The target was a nucleotidyltransferase domain-containing protein from an Actinomycetota bacterium.

Target sequence: MKVGEQVKLKKRLFEILSKTYKSNNIFIFGSHAYGKPDVDSDYDIAIIVKKSSLPQYKRSRIGYSKLRGIGLPVELLVFTEDEIKRLKNVKTSLVSTILEKGLRLDR

Starting minibinder sequence: SEERRRLLEEFVRLLREAEHPAEAFQLLLYIQSTGAYRILTEEDLEEIFRLAGEKTKGSPSIYRLEEEQRRRILAAKAAYEAAQ

Here is the predicted structure of the unmutated complex.
């Protein structure tokens, strides 16, 4: 995928996900943020919402539904602000890595 | 116990129904955050981890996160049992 196409796709991802989750706190992590992605690498996305009535494992389903047809392999993790507060102080946690090395999708 | 068996069956069902690697990984986060590992046996958790690994192996970054998370769950369970 060419660089210009990646920029457009990231912009479209942000537009869809920020509307779906009512949040601008959206990060890319994994190989596309701090690794060496290949052509088949997923875009690993973390979304931070203020609160959720859903258990963690159910939160991403609406996001996948809204991204149908985007033509990009995407994995979505959805955390609440309380979960981020608790987990950011755990050394080596995924959350601390995302906050340190992740790329904000709106930038 | 009946509670243990129902809980195992529920997690197995959720893992089999998961459509994305990230869902399987976040289920492991849920097991830790709720303390479900206190009710489940080590054998139950190994079955859950086997199924989660099958779901996550197609996404290298999520698979690595799942591997790290299963170690955290086992460590938390061991600490819980040592305190009993």
């Amino acid at each position: 995928m060419k660089v210009g196409e990646q920029v457009k796709l990231k912009k479209r991802l942000f537009e869809i996900l920020s509307k779906t989750y009512k949040s601008n706190n959206i990060f890319i992590f994994g190989s596309h943020a701090y690794g060496k992605p290949d052509v088949d690498s997923d875009y690993d996305i973390a979304i931070i919402v203020k609160k959720s009535s859903l258990p963690q494992y159910k939160r991403s389903r609406i996001g996948y539904s809204k991204l149908r047809g985007i033509g990009l392999p995407v994995e979505l993790l959805v955390f609440t602000e309380d979960e981020i507060k608790r987990l950011k102080n755990v050394k080596t946690s995924l959350v601390s890595t995302i906050l340190e090395k992740g790329l904000r999708l709106d930038r | 116990s009946e509670e243990r068996r129902r809980l195992l069956e529920e997690f197995v069902r959720l893992l089999r129904e998961a459509e994305h690697p990230a869902e399987a990984f976040q289920l492991l986060l849920y097991i830790q955050s709720t303390g479900a590992y206190r009710i489940l046996t080590e054998e139950d958790l190994e079955e859950i981890f086997r199924l989660a690994g099958e779901k996550t192996k197609g996404s290298p970054s999520i698979y690595r996160l799942e591997e790290e998370q299963r170690r955290r769950i086992l460590a938390a369970k061991a600490a819980y049992e040592a305190a009993q």

Every structure and every change in binding described here was predicted by computation, not measured.

## Trial 1: Positions 26, 29 and 72

Against the starting design, which served as the first template, Gln26Ile + Leu29Val + Arg72Gln was predicted to give a much poorer binder. In the binder's helix 2, Gln26 had rested against target Gln56, Tyr57 and Leu77 and hydrogen-bonded to the Val78 backbone, while Leu29 had touched target Phe79. Arg72, in helix 4, had bonded to the backbone of target Thr92. The variant could not be placed reliably on the target, and no one swap could be blamed.

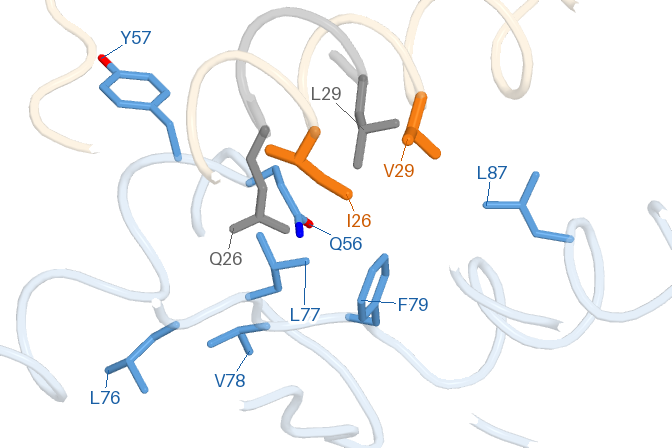
Gln26Ile + Leu29Val near target Gln56, Tyr57, Leu77 and Phe79, with old side chains gray, new ones orange and target residues blue. Here and below, any dashes link polar atoms that lie close in one sampled model; a bond that most other predictions lack is treated as absent in the text.

## Trial 2: Position 30

Tyr30Arg in the binder was expected to lower affinity sharply. Tyr30, in helix 2, had lain against target Pro55 and Tyr57, with a backbone hydrogen bond to Gln56. With arginine, no trustworthy model of the complex emerged. A flexible, charged side chain was probably a poor substitute for a flat ring next to proline and tyrosine.

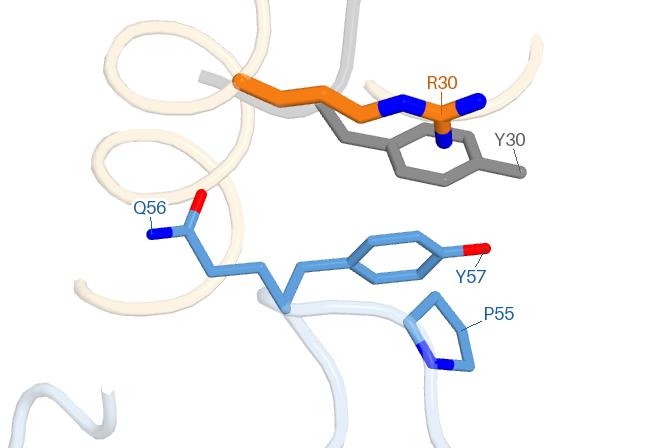
Tyr30Arg beside target Pro55, Gln56 and Tyr57.

## Trial 3: Positions 26, 27 and 62

Benchmarked against the template, Gln26Asn + Leu27Ile + Ile62Val ranked lower for predicted binding. Besides shortening binder Gln26, these swaps reshaped Leu27, which had touched target Tyr57, and trimmed Ile62, which had met target Glu75 from helix 4. Even chemically conservative swaps alter reach and shape, but the variant's position on the target was too uncertain to show which mattered.

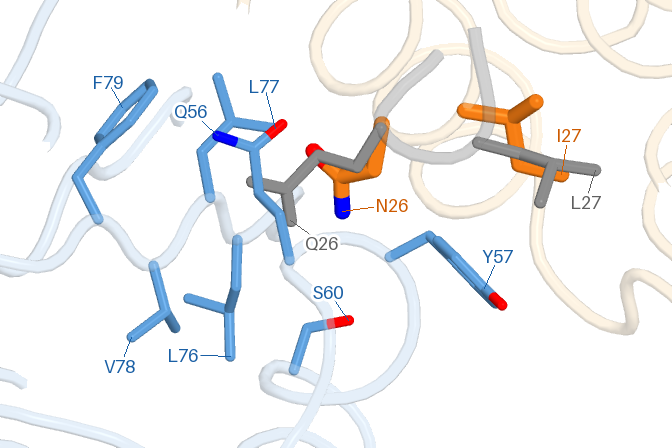
Gln26Asn + Leu27Ile near target Gln56, Tyr57, Leu77 and Val78.

## Trial 4: Position 22

Ala22Gly amounted to a predicted upgrade to binding and became the template. Ala22, early in the binder's helix 2, had both pressed against target Glu75 and formed a backbone hydrogen bond with it. Glycine kept only the bond, and binder Tyr30 lost its bond to target Gln56. The contacts therefore offered no clear explanation, though removing the methyl group may have eased a tight fit against the target strand.

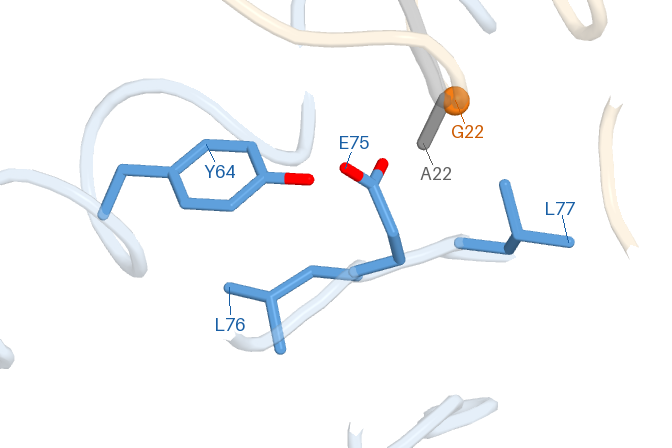
Ala22Gly near target Tyr64, Glu75, Leu76 and Leu77.

## Trial 5: Positions 23, 62 and 72

For Glu23Arg + Ile62Arg + Arg72Phe, the prediction was that binding worsened greatly. Binder Glu23 had formed a salt bridge with target Arg61, Ile62 had nestled against target Phe29 and Glu75, and Arg72 had hydrogen-bonded to target Thr92. No dependable binding arrangement was found. Placing a positive charge opposite Arg61 or another beside the nonpolar Phe29 could have hurt, but these effects were not separated.

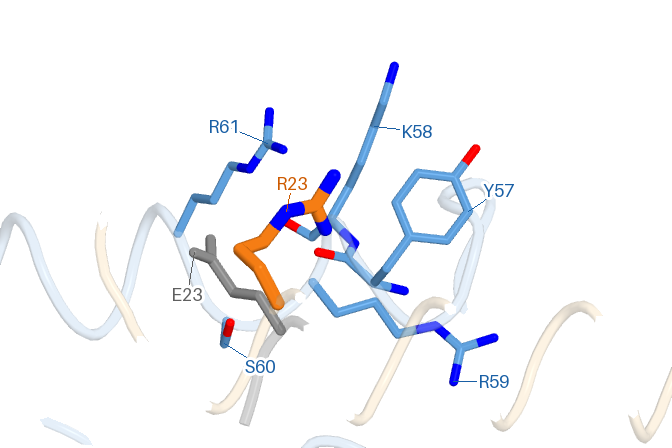
Glu23Arg near target Tyr57, Ser60 and Arg61, with the variant laid onto the earlier design's pose.

## Trial 6: Position 29

Against the template, Leu29Val was predicted to leave a poorer binder. Like leucine, valine touched target Phe79, and it also met Leu77, but the binder shifted. Binder Gln26 gained hydrogen bonds to target Ser60 and Tyr64, and Tyr30 met Gln56. Meanwhile, binder Pro21 and Gly22 lost hold of target Glu75, and Phe25 left Leu94. Leucine's length and shape probably helped seat helix 2, and the new contacts apparently did not compensate.

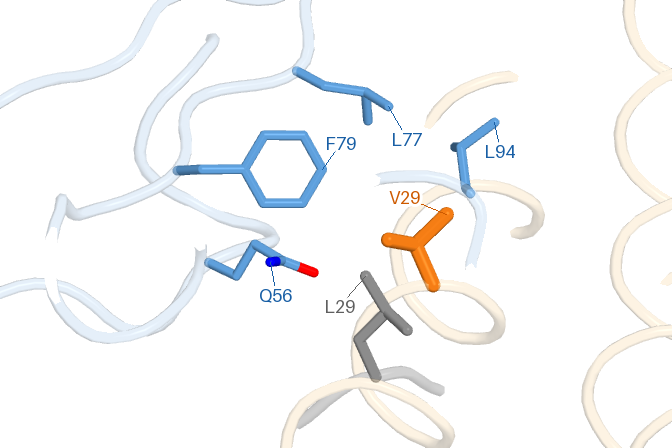
Leu29Val among target Gln56, Leu77, Phe79 and Leu94.

## Trial 7: Position 66

Glu66Ala in the binder was expected to raise affinity, and it was carried forward. Neither residue at this helix 4 position made a lasting contact with the target, so the contacts did not explain the gain. Alanine favors helices and removes a negative charge here, either of which might have helped indirectly.

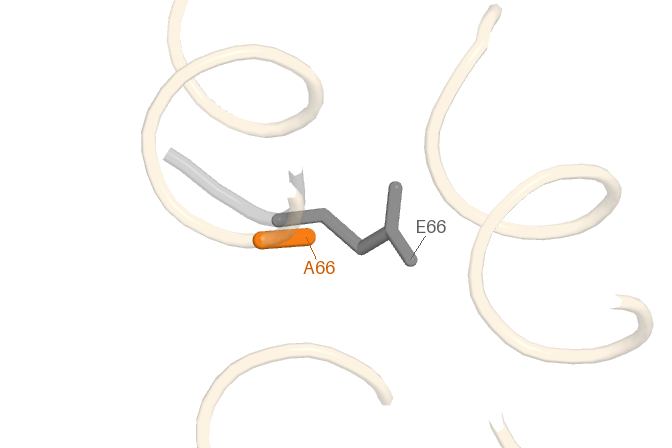
Glu66Ala, with no target residue close enough to be drawn.

## Trial 8: Positions 20, 23 and 59

Compared with the template, His20Asn + Glu23Pro + Ser59Glu ranked far lower for predicted binding. Asn20, in a binder loop, kept histidine's contact with target Tyr64. Pro23 also met Tyr64, but gave up the salt bridge to Arg61. In another loop, Ser59 had only grazed target Asp42, Asp44 and Glu75, whereas Glu59 brought its own negative charge close to these acids.

Repulsion was a plausible cause, though the swap was not tested alone. The loss came despite new contacts from helix 1, where binder Glu10 reached target Tyr57 and Lys58, and Phe11 met Tyr57.

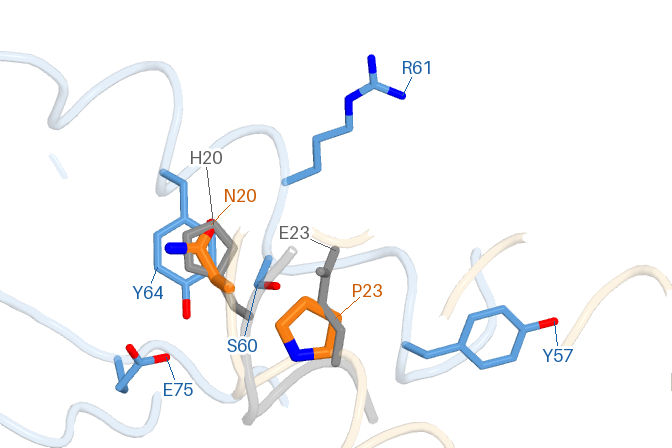
His20Asn + Glu23Pro near target Tyr57, Arg61, Tyr64 and Glu75.

## Trial 9: Position 32

Gln32Phe was a predicted downgrade to binding. Neither side chain at this position in the binder's helix 2 engaged the target consistently, so the new ring found no partner there. Binder Gln26 gained a hydrogen bond to target Gln56, which did not account for the decline.

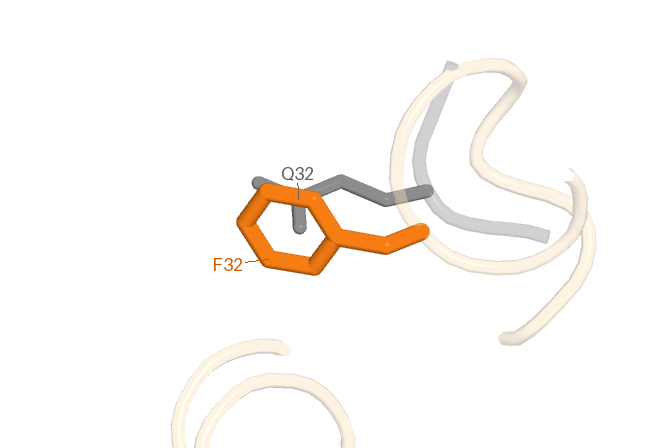
Gln32Phe, with no target residue near enough to appear.

## Trial 10: Position 30

With Tyr30Trp, modelled binding worsened greatly. Binder Trp30 kept tyrosine's contacts with target Pro55 and Tyr57 and added a backbone hydrogen bond to Gln56, so the contacts alone gave no reason for the loss. Taken with the arginine result, this suggested a site sensitive to side-chain shape, where being aromatic was not enough.

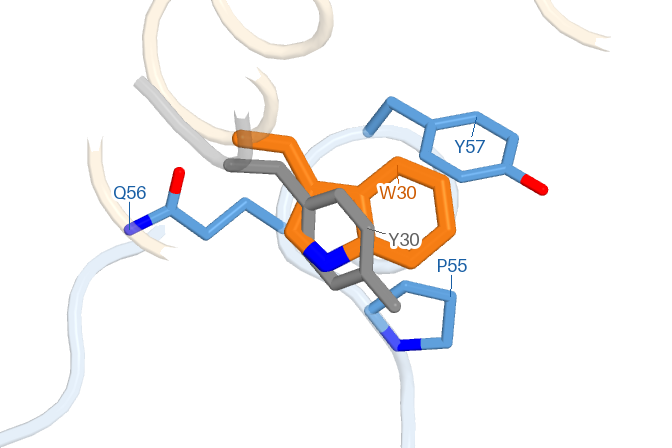
Tyr30Trp beside target Pro55, Gln56 and Tyr57.

## Trial 11: Positions 30, 59 and 68

Against the template, Tyr30Phe + Ser59Ala + Glu68Ile was predicted to make a poorer binder. Phe30 still lay against target Pro55 and Tyr57. Ala59 brushed only target Asp42, where serine had also brushed Asp44 and Glu75. In helix 4, Ile68 lost glutamate's faint contact with target Thr92. Each swap removed a polar group, which may have mattered, but none could be singled out.

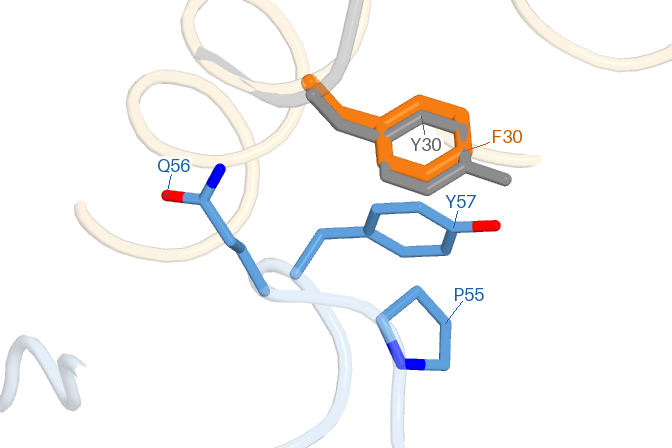
Tyr30Phe next to target Pro55, Gln56 and Tyr57.

## Trial 12: Position 29

Leu29Tyr in the binder was expected to reduce affinity severely. Tyrosine kept the contact with target Phe79 and extended to Leu87, while binder Ser59 gained a hydrogen bond to target Asp42. Since the smaller valine had also lost ground, this nonpolar patch seemed to suit a medium-sized aliphatic side chain. A rigid ring with a hydroxyl may have fitted awkwardly despite reaching farther.

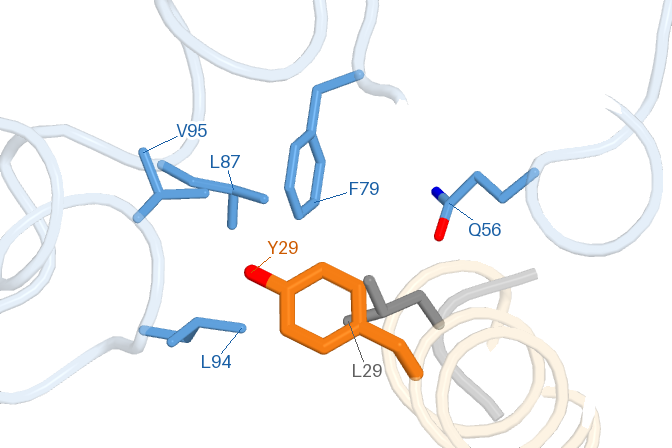
Leu29Tyr near target Phe79, Leu87, Leu94 and Val95.

## Trial 13: Position 72

Benchmarked against the template, Arg72Asn ranked higher for predicted binding and took its place. By this stage, binder Arg72 only skimmed target Val90, Thr92 and Ser93. Asparagine made no persistent contact, but binder Leu29 now reached target Leu94. Removing a long, loosely engaged side chain may have let the nearby nonpolar surfaces settle together.

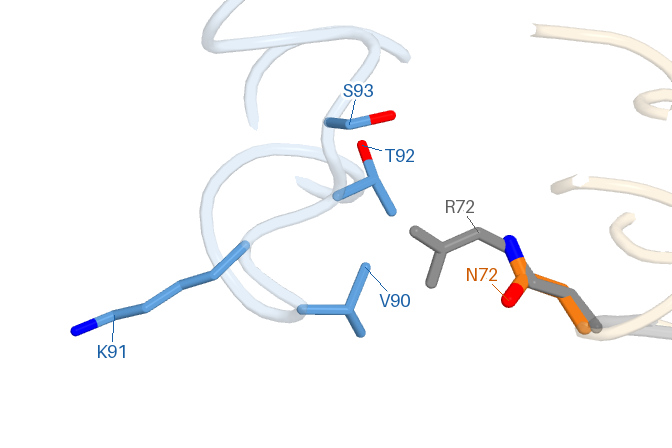
Arg72Asn near target Val90, Lys91, Thr92 and Ser93.

## Trial 14: Position 68

Glu68Asn counted as a downgrade to predicted binding. In the new template, binder Glu68 leaned on target Ser93 and hydrogen-bonded to it. The shorter, neutral asparagine did neither. Binder Leu29 also lost target Leu94, and Ile62 lost Leu77. Glutamate's reach and its ability to accept a hydrogen bond probably helped anchor helix 4.

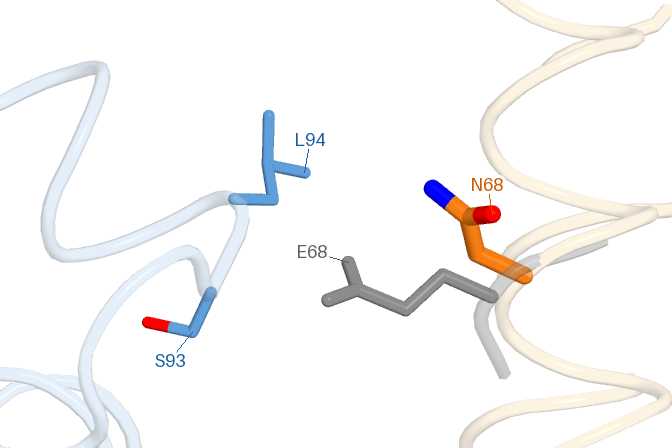
Glu68Asn beside target Ser93 and Leu94.

## Trial 15: Position 23

In the case of Glu23Asp, predicted binding held about level, and the template was kept. The shorter acid, in the binder's helix 2, exchanged the salt bridge with target Arg61 for a hydrogen bond to Ser60. Binder Tyr30 also gained contact with target Gln56. Either these contacts made up for the salt bridge, or it had contributed little.

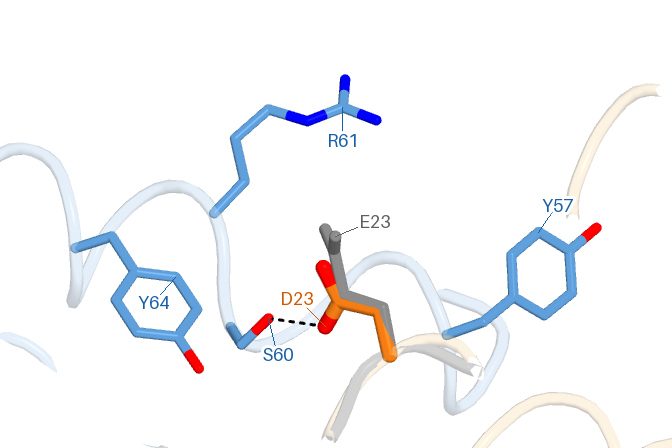
Glu23Asp among target Tyr57, Ser60, Arg61 and Tyr64.

## Trial 16: Position 23

Against the template, Glu23Ile was predicted to leave the binder essentially unchanged, and it was not adopted. Isoleucine gave up the salt bridge to target Arg61 and rested against Tyr64, while binder Leu29 lost target Leu94. Position 23 thus seemed able to use either polar or nonpolar neighbors. Losing the salt bridge was unlikely, by itself, to explain the earlier variants containing Arg23 or Pro23.

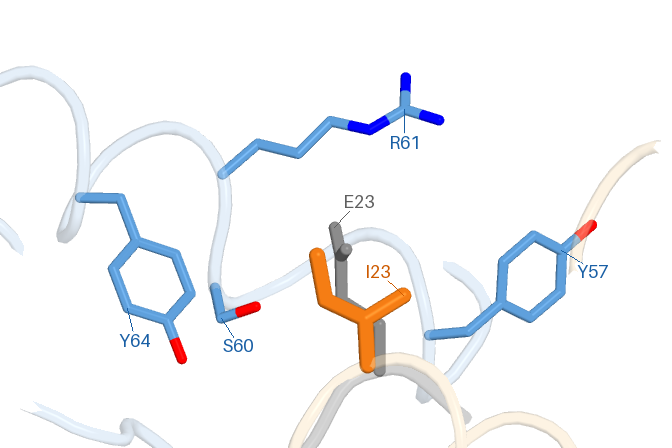
Glu23Ile among target Tyr57, Ser60, Arg61 and Tyr64.

## Trial 17: Positions 14, 21 and 26

Leu14Asn + Pro21Ser + Gln26Met in the binder was expected to raise affinity, and all three swaps were carried forward. Asn14, in helix 1, kept leucine's contact with target Tyr57 and added a hydrogen bond to Arg61. At the start of helix 2, Ser21 made a backbone hydrogen bond to target Glu75, which proline had simply touched. Unlike proline, serine has a backbone NH to donate. Met26 gave up glutamine's bond to the target Val78 backbone, but kept Gln56, Tyr57 and Leu77 and reached Phe79. Its flexible, nonpolar chain plausibly suited these largely hydrophobic neighbors.

Binder Glu10 gained a hydrogen bond to target Tyr57 and a salt bridge with Lys58, and Phe11 met Tyr57. Binder Leu29 lost target Leu94, and Glu68 no longer leaned on Ser93, though it kept its hydrogen bond. The gain could be credited only to the combination.

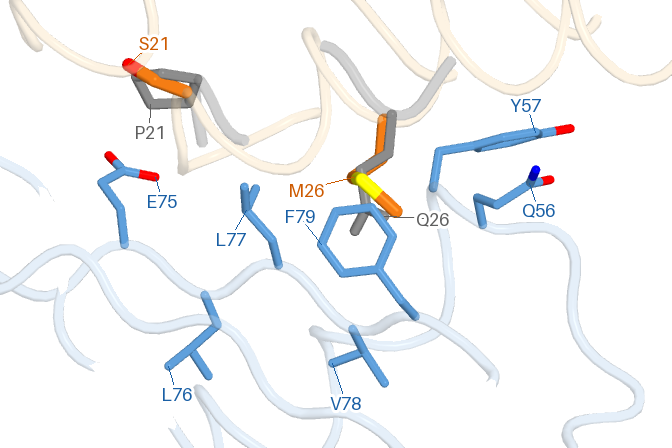
Pro21Ser + Gln26Met near target Gln56, Tyr57, Glu75, Leu77 and Phe79.

## Trial 18: Position 33

Set beside the template, Ser33Gly ranked about equally for predicted binding and was not retained. Ser33, in the binder's helix 2, had hydrogen-bonded to target Gln56, whereas glycine made no regular contact. The bond was probably worth little, as is common where water can supply an alternative partner.

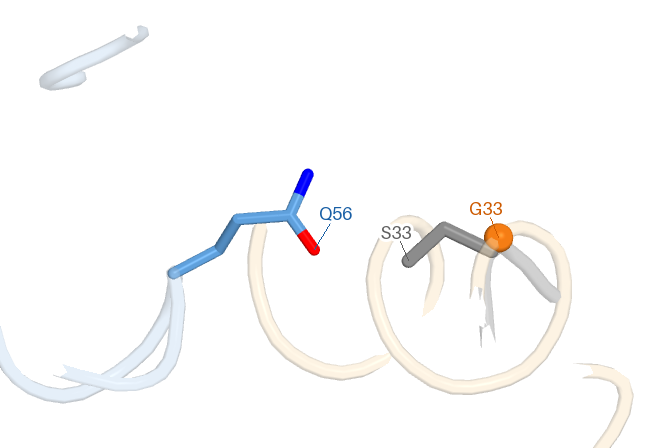
Ser33Gly beside target Gln56.

## The final design

The best design came from trial 17 and carried Leu14Asn + Pro21Ser + Ala22Gly + Gln26Met + Glu66Ala + Arg72Asn. It was predicted to bind far better than the starting design, with a confidently modelled interface.

Final sequence: SEERRRLLEEFVRNLREAEHSGEAFMLLLYIQSTGAYRILTEEDLEEIFRLAGEKTKGSPSIYRLAEEQRRNILAAKAAYEAAQ

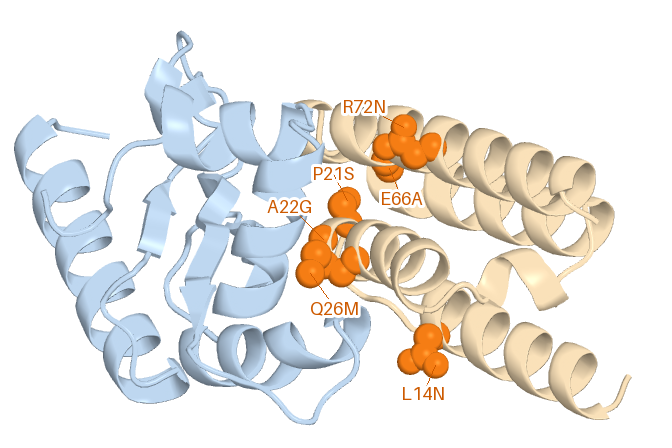
The whole final complex, with the target pale blue, the binder pale orange and the side chains that differ from the start as orange spheres.

The predictions favored a nonpolar face on the binder's helix 2, with Phe25, Met26, Leu27 and Leu29 covering target Tyr57, Leu77, Phe79 and Leu94, and Tyr30 beside target Pro55 and Tyr57. Leucine at 29 and tyrosine at 30 outperformed every replacement tested alone. At 26, the best design had a long, unbranched side chain, though that swap was never isolated. Ile62 and Leu65 extended the nonpolar surface from helix 4.

Around this core, the predictions favored small residues near the target's acids: glycine at binder position 22 and serine at 21 for backbone bonds to Glu75, and serines at 59 and 61 facing Asp42 and Asp44. Binder Glu68 supplied the reach to target Ser93, while Glu10, Phe11 and Asn14 engaged target Tyr57, Lys58 and Arg61. Binder positions 23 and 33 tolerated some change, and Ala66 and Asn72 were preferred without steady target contacts of their own.

The predictions argued against shrinking or enlarging binder Leu29, putting arginine or tryptophan at 30, adding phenylalanine at 32, and replacing Glu68 with asparagine. More tentatively, they disfavored an acid at 59, next to the target's own cluster of negative charges.